# A minibinder on the surface of a cupin barrel

The binder covers a patch of strands, loops and short helical turns on a Cupin 2 conserved barrel domain protein from Pseudomonadota. The patch offers a phenylalanine, two consecutive prolines and a loop alanine, with charged side chains nearby.

Target sequence: MIVHRADPGDEFATRERCHITELLNHARNPALSVARCRVEPGVTTELHALTATAEIYVLIEGAAQMDDGTGLWRPVAAMDCIEIAAGAPQRIRNTGPRDLVFLAICTPRFLPPAYRPLE

Starting binder, 63 residues: RKKHRYRFEVYEDDDGNLRLAVYDEDGEQVADIHMHGYPPEDLDEITEEHAAAYARQRGLDVA

Backbone model:
Amino acid sequence: MIVHRADPGDEFATRERCHITELLNHARNPALSVARCRVEPGVTTELHALTATAEIYVLIEGAAQMDDGTGLWRPVAAMDCIEIAAGAPQRIRNTGPRDLVFLAICTPRFLPPAYRPLE
Amino acid sequence: RKKHRYRFEVYEDDDGNLRLAVYDEDGEQVADIHMHGYPPEDLDEITEEHAAAYARQRGLDVA
Repeated sequence: MIVHRADPGDEFATRERCHITELLNHARNPALSVARCRVEPGVTTELHALTATAEIYVLIEGAAQMDDGTGLWRPVAAMDCIEIAAGAPQRIRNTGPRDLVFLAICTPRFLPPAYRPLE
Repeated sequence: RKKHRYRFEVYEDDDGNLRLAVYDEDGEQVADIHMHGYPPEDLDEITEEHAAAYARQRGLDVA
């Protein structure tokens, strides 16, 4: 058993317009990665796809809507689990008055070269 | 946004993590980025394209 304990001070802002804390992402576990994502009120993340990388969002807190590139926004709420196929377009917007928080689980693990902006 | 030509230097920090120092055209360091997911033994496999992807993730407008 290995405990990975994130330092809140390691959170960083991204071009996607979210704030990321890597909870689990290292070469010795290539099968998946886990990041905590925080989106400020009123922000819509950049439309993007991940090359050869599937992703699951697990909603933790806040009110949000998601778009898969069609322009049809779907509401999502805490405890929802959203599957995003490898190469599929994705973006999320925080429709609430407080921070939106979700986990992003990537398989295989996320590395920045997989990120394809679509906007 | 204006595209920039940056210089990248990859190094190992005291905790054994690879980091990416990013310098602008004037030689000023503009970022110091944790290259999560790369152990030190992979240093020689990091290409300029890989470094640029990390820089772009942090919002640098890399050419």

Every structure and effect described here comes from computational prediction, and no binding has been measured. Each candidate is built from the working design, the best so far, and compared with it.

## The binder's loop and helix

The first candidate combines P39D and H50D. Binder Pro39, in a loop, rests on target Ala27, while His50, in the helix, lies against target Pro113. The predicted effect is strongly positive, and both mutations enter the working design. Each aspartate only grazes the old partner, so the contacts do not explain the gain, and neither mutation can take sole credit.

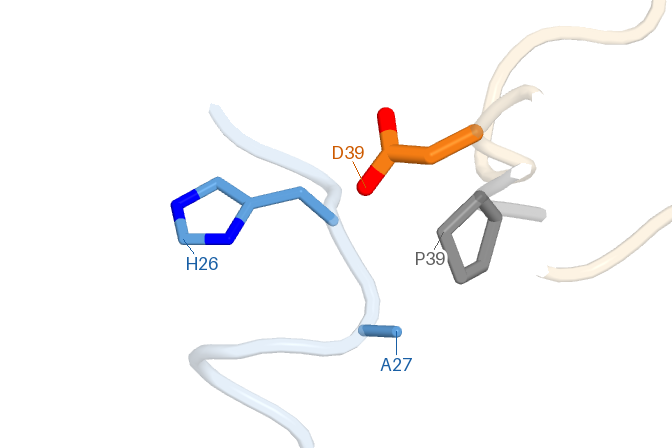
P39D beside target His26 and Ala27, with the old side chain gray, the new one orange and target residues blue. These views use one predicted model apiece and draw its polar contacts as dashes; only those that persist from model to model count as bonds in the text.

Next come R56V and R58E in the helix, where Arg56 brushes target Arg15 and Arg58 leans on target Phe12. The pair is predicted to diminish binding sharply and is dropped. No reliable bound arrangement emerges. Losing the long arginine against the aromatic ring may matter, though the two mutations cannot be separated.

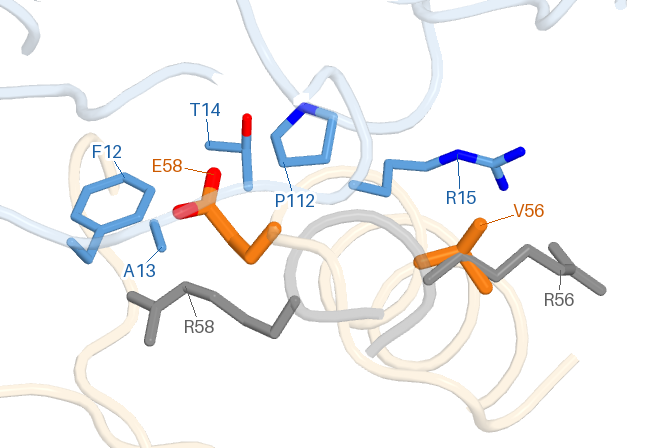
R58E and R56V laid onto the earlier design's pose, near target Phe12 and Arg15.

A53H with R58Y changes the alanine tucked against target Pro112 and Pro113, along with the arginine on target Phe12. This candidate is predicted to bind far more weakly, so the working design stands. Its position on the target is uncertain; histidine may be too large for the space beside the prolines.

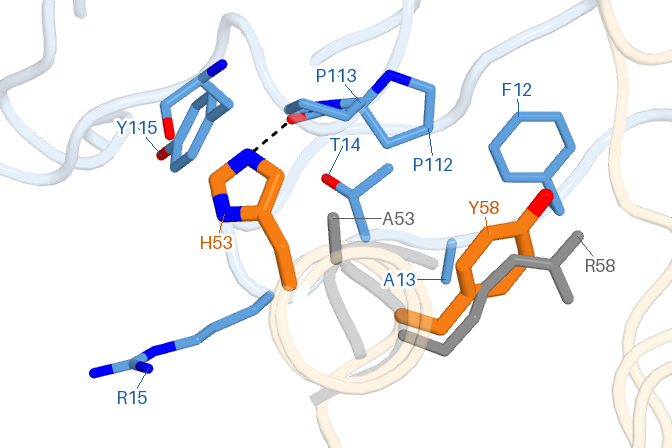
A53H and R58Y with target Phe12, Pro112 and Pro113.

R58W and G59L replace that same arginine and the following loop glycine, which skims target Arg15. The predicted effect is strongly negative, and neither is kept. Without a dependable complex, I can only suggest that tryptophan fits poorly or that the helix end needs glycine's backbone freedom.

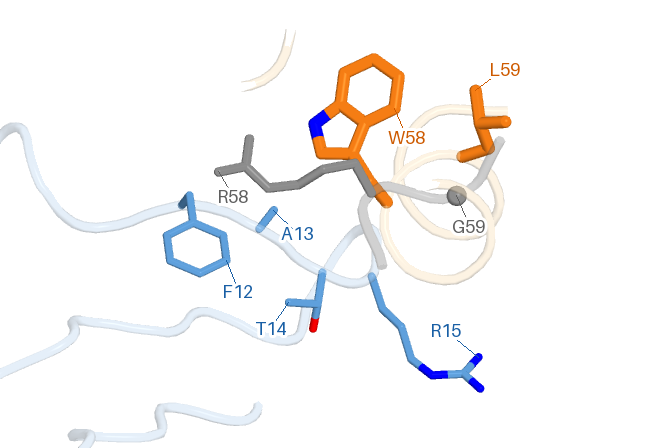
R58W and G59L alongside target Phe12 through Arg15.

Another pairing, A53G and R56M, removes the methyl group facing the target prolines and swaps the arginine at the fringe of target Arg15. It is predicted to diminish binding and is set aside. Gly53 hardly reaches the prolines, while Met56 remains peripheral. Lost packing and glycine's low helix propensity are plausible causes.

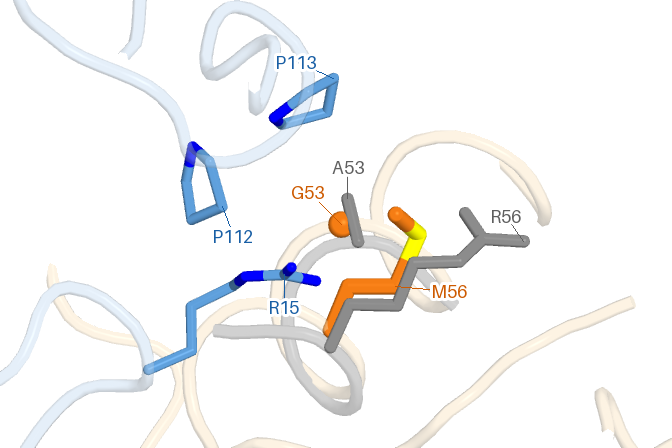
A53G and R56M near target Arg15, Pro112 and Pro113.

## The helix face over the prolines and the neighboring strand

A53I alone puts a branched side chain where alanine meets target Pro112 and Pro113. Predicted binding is much weaker, and Ala53 stays. The binder no longer settles convincingly on the target, which suggests there is little room here beyond a methyl group.

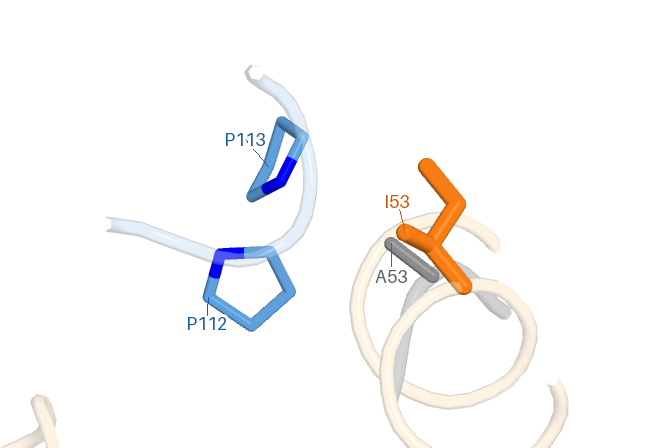
A53I facing target Pro112 and Pro113.

One position along, Y54V replaces a tyrosine lying against target Pro112. This is predicted to boost binding, and Val54 joins the working design. Valine keeps the proline contact. Binder Tyr38 now reaches Pro112 too, while binder Gln57 loses it, and binder Asp39 gains a hydrogen bond to the backbone of target Ala27. The smaller side chain probably lets the binder's loop sit closer.

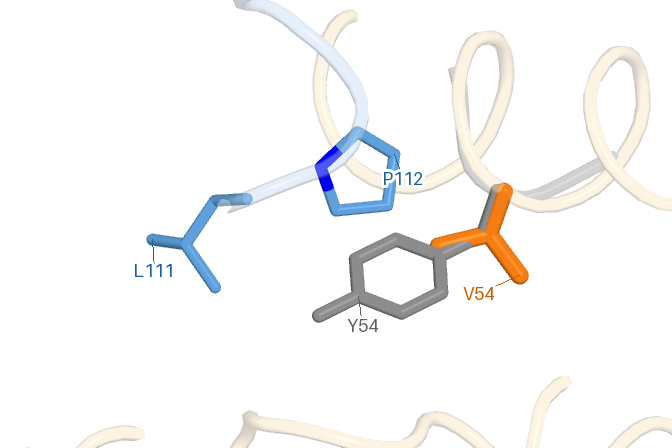
Y54V next to target Leu111 and Pro112.

Q57D alters a helix residue that touches target Thr14 and shares a main-chain hydrogen bond with target Arg15. The predicted effect is large and negative, so glutamine is retained. Both contacts survive with aspartate and therefore do not explain the loss. A shorter, charged side chain may be costly to shield from water here.

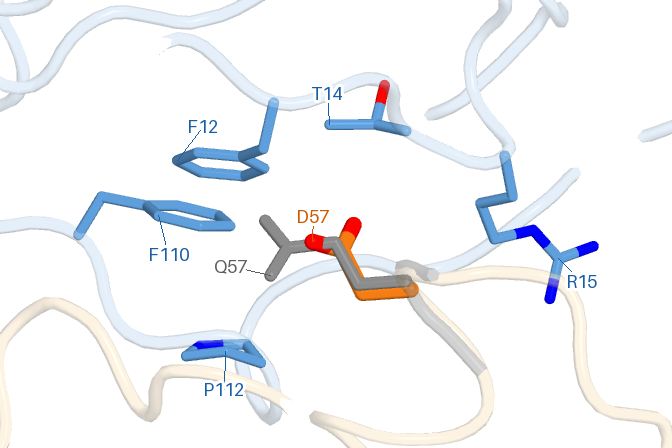
Q57D among target Phe12, Thr14 and Arg15.

With A53L, the alanine against the two target prolines becomes leucine. The candidate is predicted to bind much more weakly and is discarded. It has no trustworthy placement on the target. Since leucine suits helices well, bulk is the likelier problem, as with isoleucine.

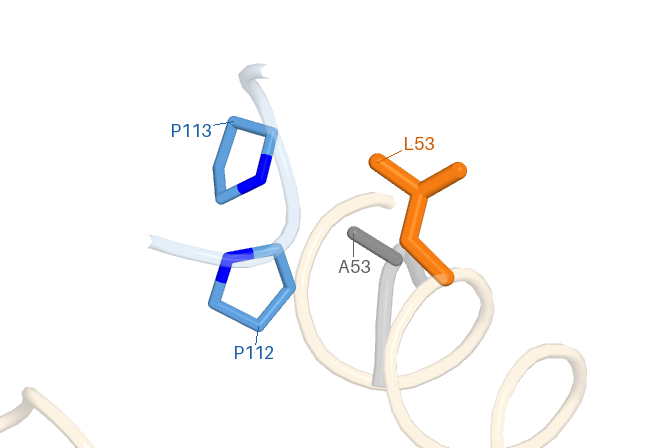
A53L opposite target Pro112 and Pro113.

D50M exchanges the aspartate at the edge of target Pro113 for methionine. The mutation is predicted to diminish binding greatly, and Asp50 remains. Methionine makes no better contact with Pro113, and binder Tyr38 comes off target Pro112. Aspartate may act indirectly, through its charge or the way the binder sits.

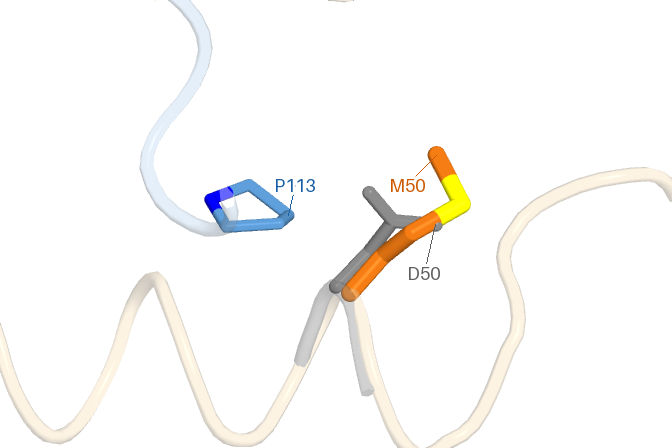
D50M near target Pro113.

V54F puts an aromatic ring in place of the valine on target Pro112. The predicted effect is strongly negative, leaving valine in place. Phenylalanine still meets the proline, but binder Tyr38 loses that contact and binder Asp39 loses its hydrogen bond to target Ala27. This reverses the gains of Y54V and supports the idea that a large ring holds the loop away.

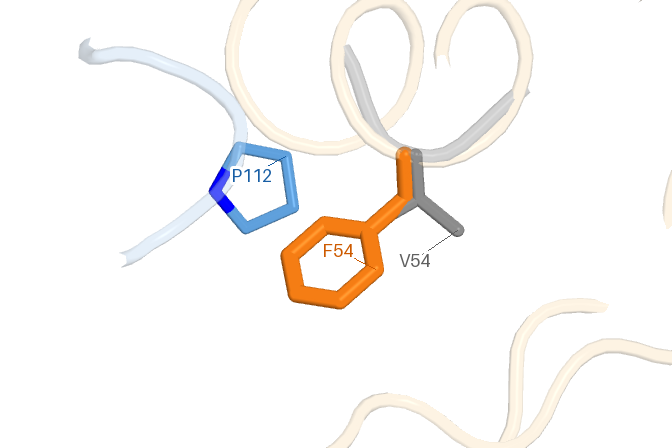
V54F at target Pro112.

## The binder's loop and the charged rim

E41D shortens a loop glutamate that has no persistent partner on the target. The predicted effect is essentially neutral, and the working design keeps Glu41. Aspartate finds no lasting contact either and carries the same charge, which fits the result.

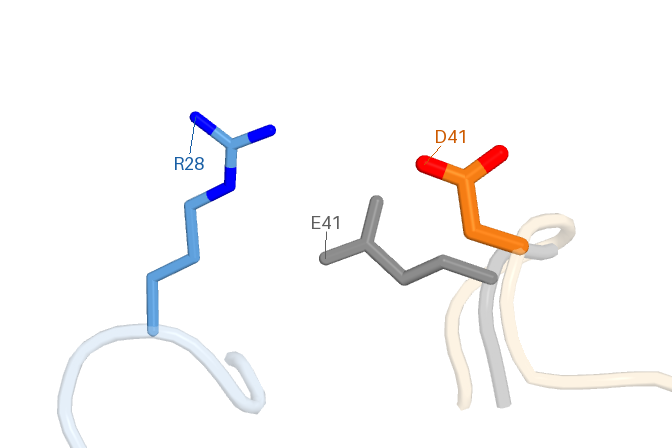
E41D with target Arg28.

H36K changes the loop histidine that sits against target Phe12 and Glu22. This candidate is predicted to bind more weakly and is not carried forward. Lysine keeps Phe12 and forms a salt bridge with target Asp10, but gives up Glu22. The new ion pair apparently does not compensate for the fit of the histidine ring.

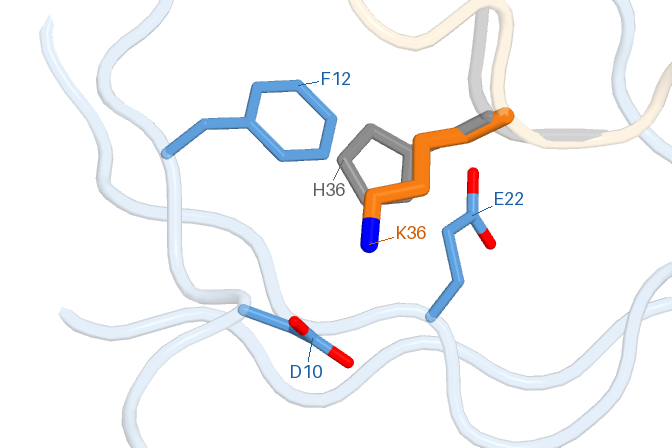
H36K among target Asp10, Phe12 and Glu22.

D42I replaces a loop aspartate that only brushes target Ala27. The predicted effect is positive, and this becomes the working design. Isoleucine settles against Ala27, and binder Asp39 gains contact with target His26. A nonpolar side chain likely covers the alanine's methyl group better than a carboxylate can.

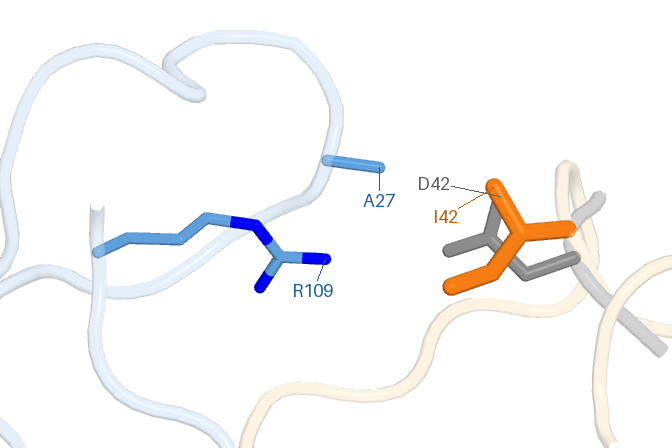
D42I beside target Ala27 and Arg109.

I42E and R58H together change the isoleucine on target Ala27 and the arginine on target Phe12. They are predicted to diminish binding, and both are left behind. The two contacts persist, Glu42 adds a salt bridge to target Arg109, and binder Glu49 reaches target Pro113. These contacts do not account for the decline, which could come from either mutation.

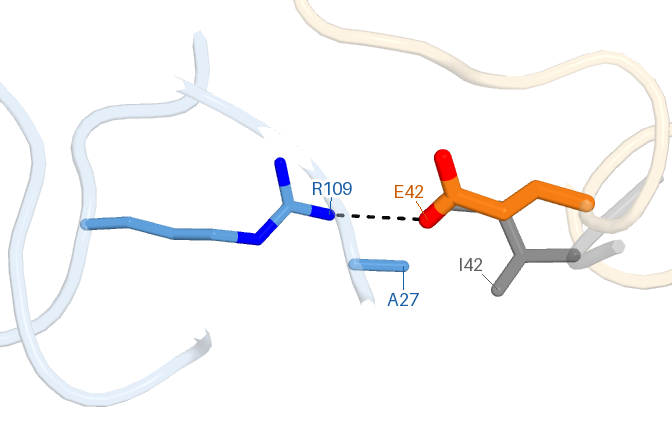
I42E with target Ala27 and Arg109.

H36M and R56D replace the histidine against target Phe12 and Glu22 and the arginine grazing target Arg15. The predicted effect is negative, so the working design is unchanged. Met36 keeps both partners, Asp56 lies against Arg15 in a salt bridge, and binder Glu49 touches target Pro113. The cost may lie in losing the histidine ring or in aspartate's poor helix propensity.

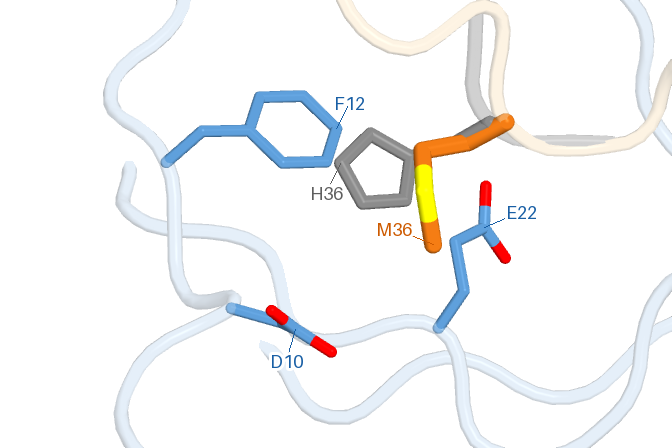
H36M near target Asp10, Phe12 and Glu22.

## The whole interface

The best design carries P39D, D42I, H50D and Y54V. It is predicted to bind far more tightly than the start, with a confidently modelled interface.

Final sequence: RKKHRYRFEVYEDDDGNLRLAVYDEDGEQVADIHMHGYDPEILDEITEEDAAAVARQRGLDVA

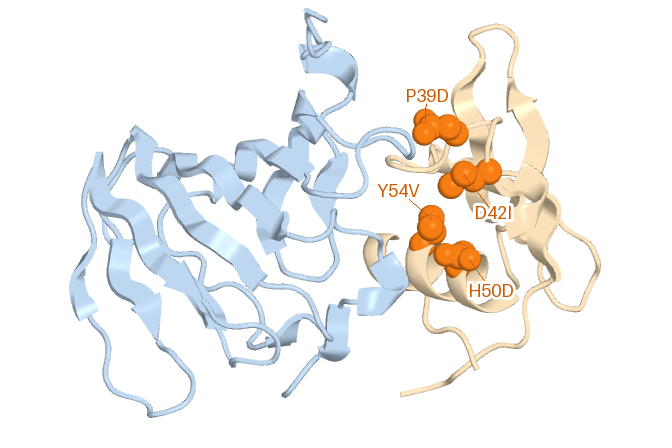
The final complex, with the target pale blue, the binder pale orange and side chains that differ from the start as orange spheres.

The predictions favor compact nonpolar side chains over the target's prolines: binder Ala53 against Pro112 and Pro113, and Val54 against Pro112, apparently leaving room for binder Tyr38 to cover target Leu111 and Pro112. Around target Phe12 they favor binder His36, Gln57 and Arg58, although the evidence for Arg58 comes entirely from paired mutations. Binder Asp50 is preferred to methionine despite making little contact.

Along the target's loop, the favored arrangement has nonpolar binder Ile42 on Ala27 and binder Asp39 hydrogen-bonded to that alanine's backbone. In the final model, binder Glu41 also pairs with target Arg28, and the backbones of binder Gly37 and Gln57 hydrogen-bond to target Arg109 and Arg15, respectively.

The predictions argue against bulk at binder position 53, aromatic rings at 54 and aspartate at 57. They also discourage giving up a well-fitting side chain while adding a rim salt bridge: the candidates that gain one with target Asp10, Arg15 or Arg109 are all predicted to bind more weakly.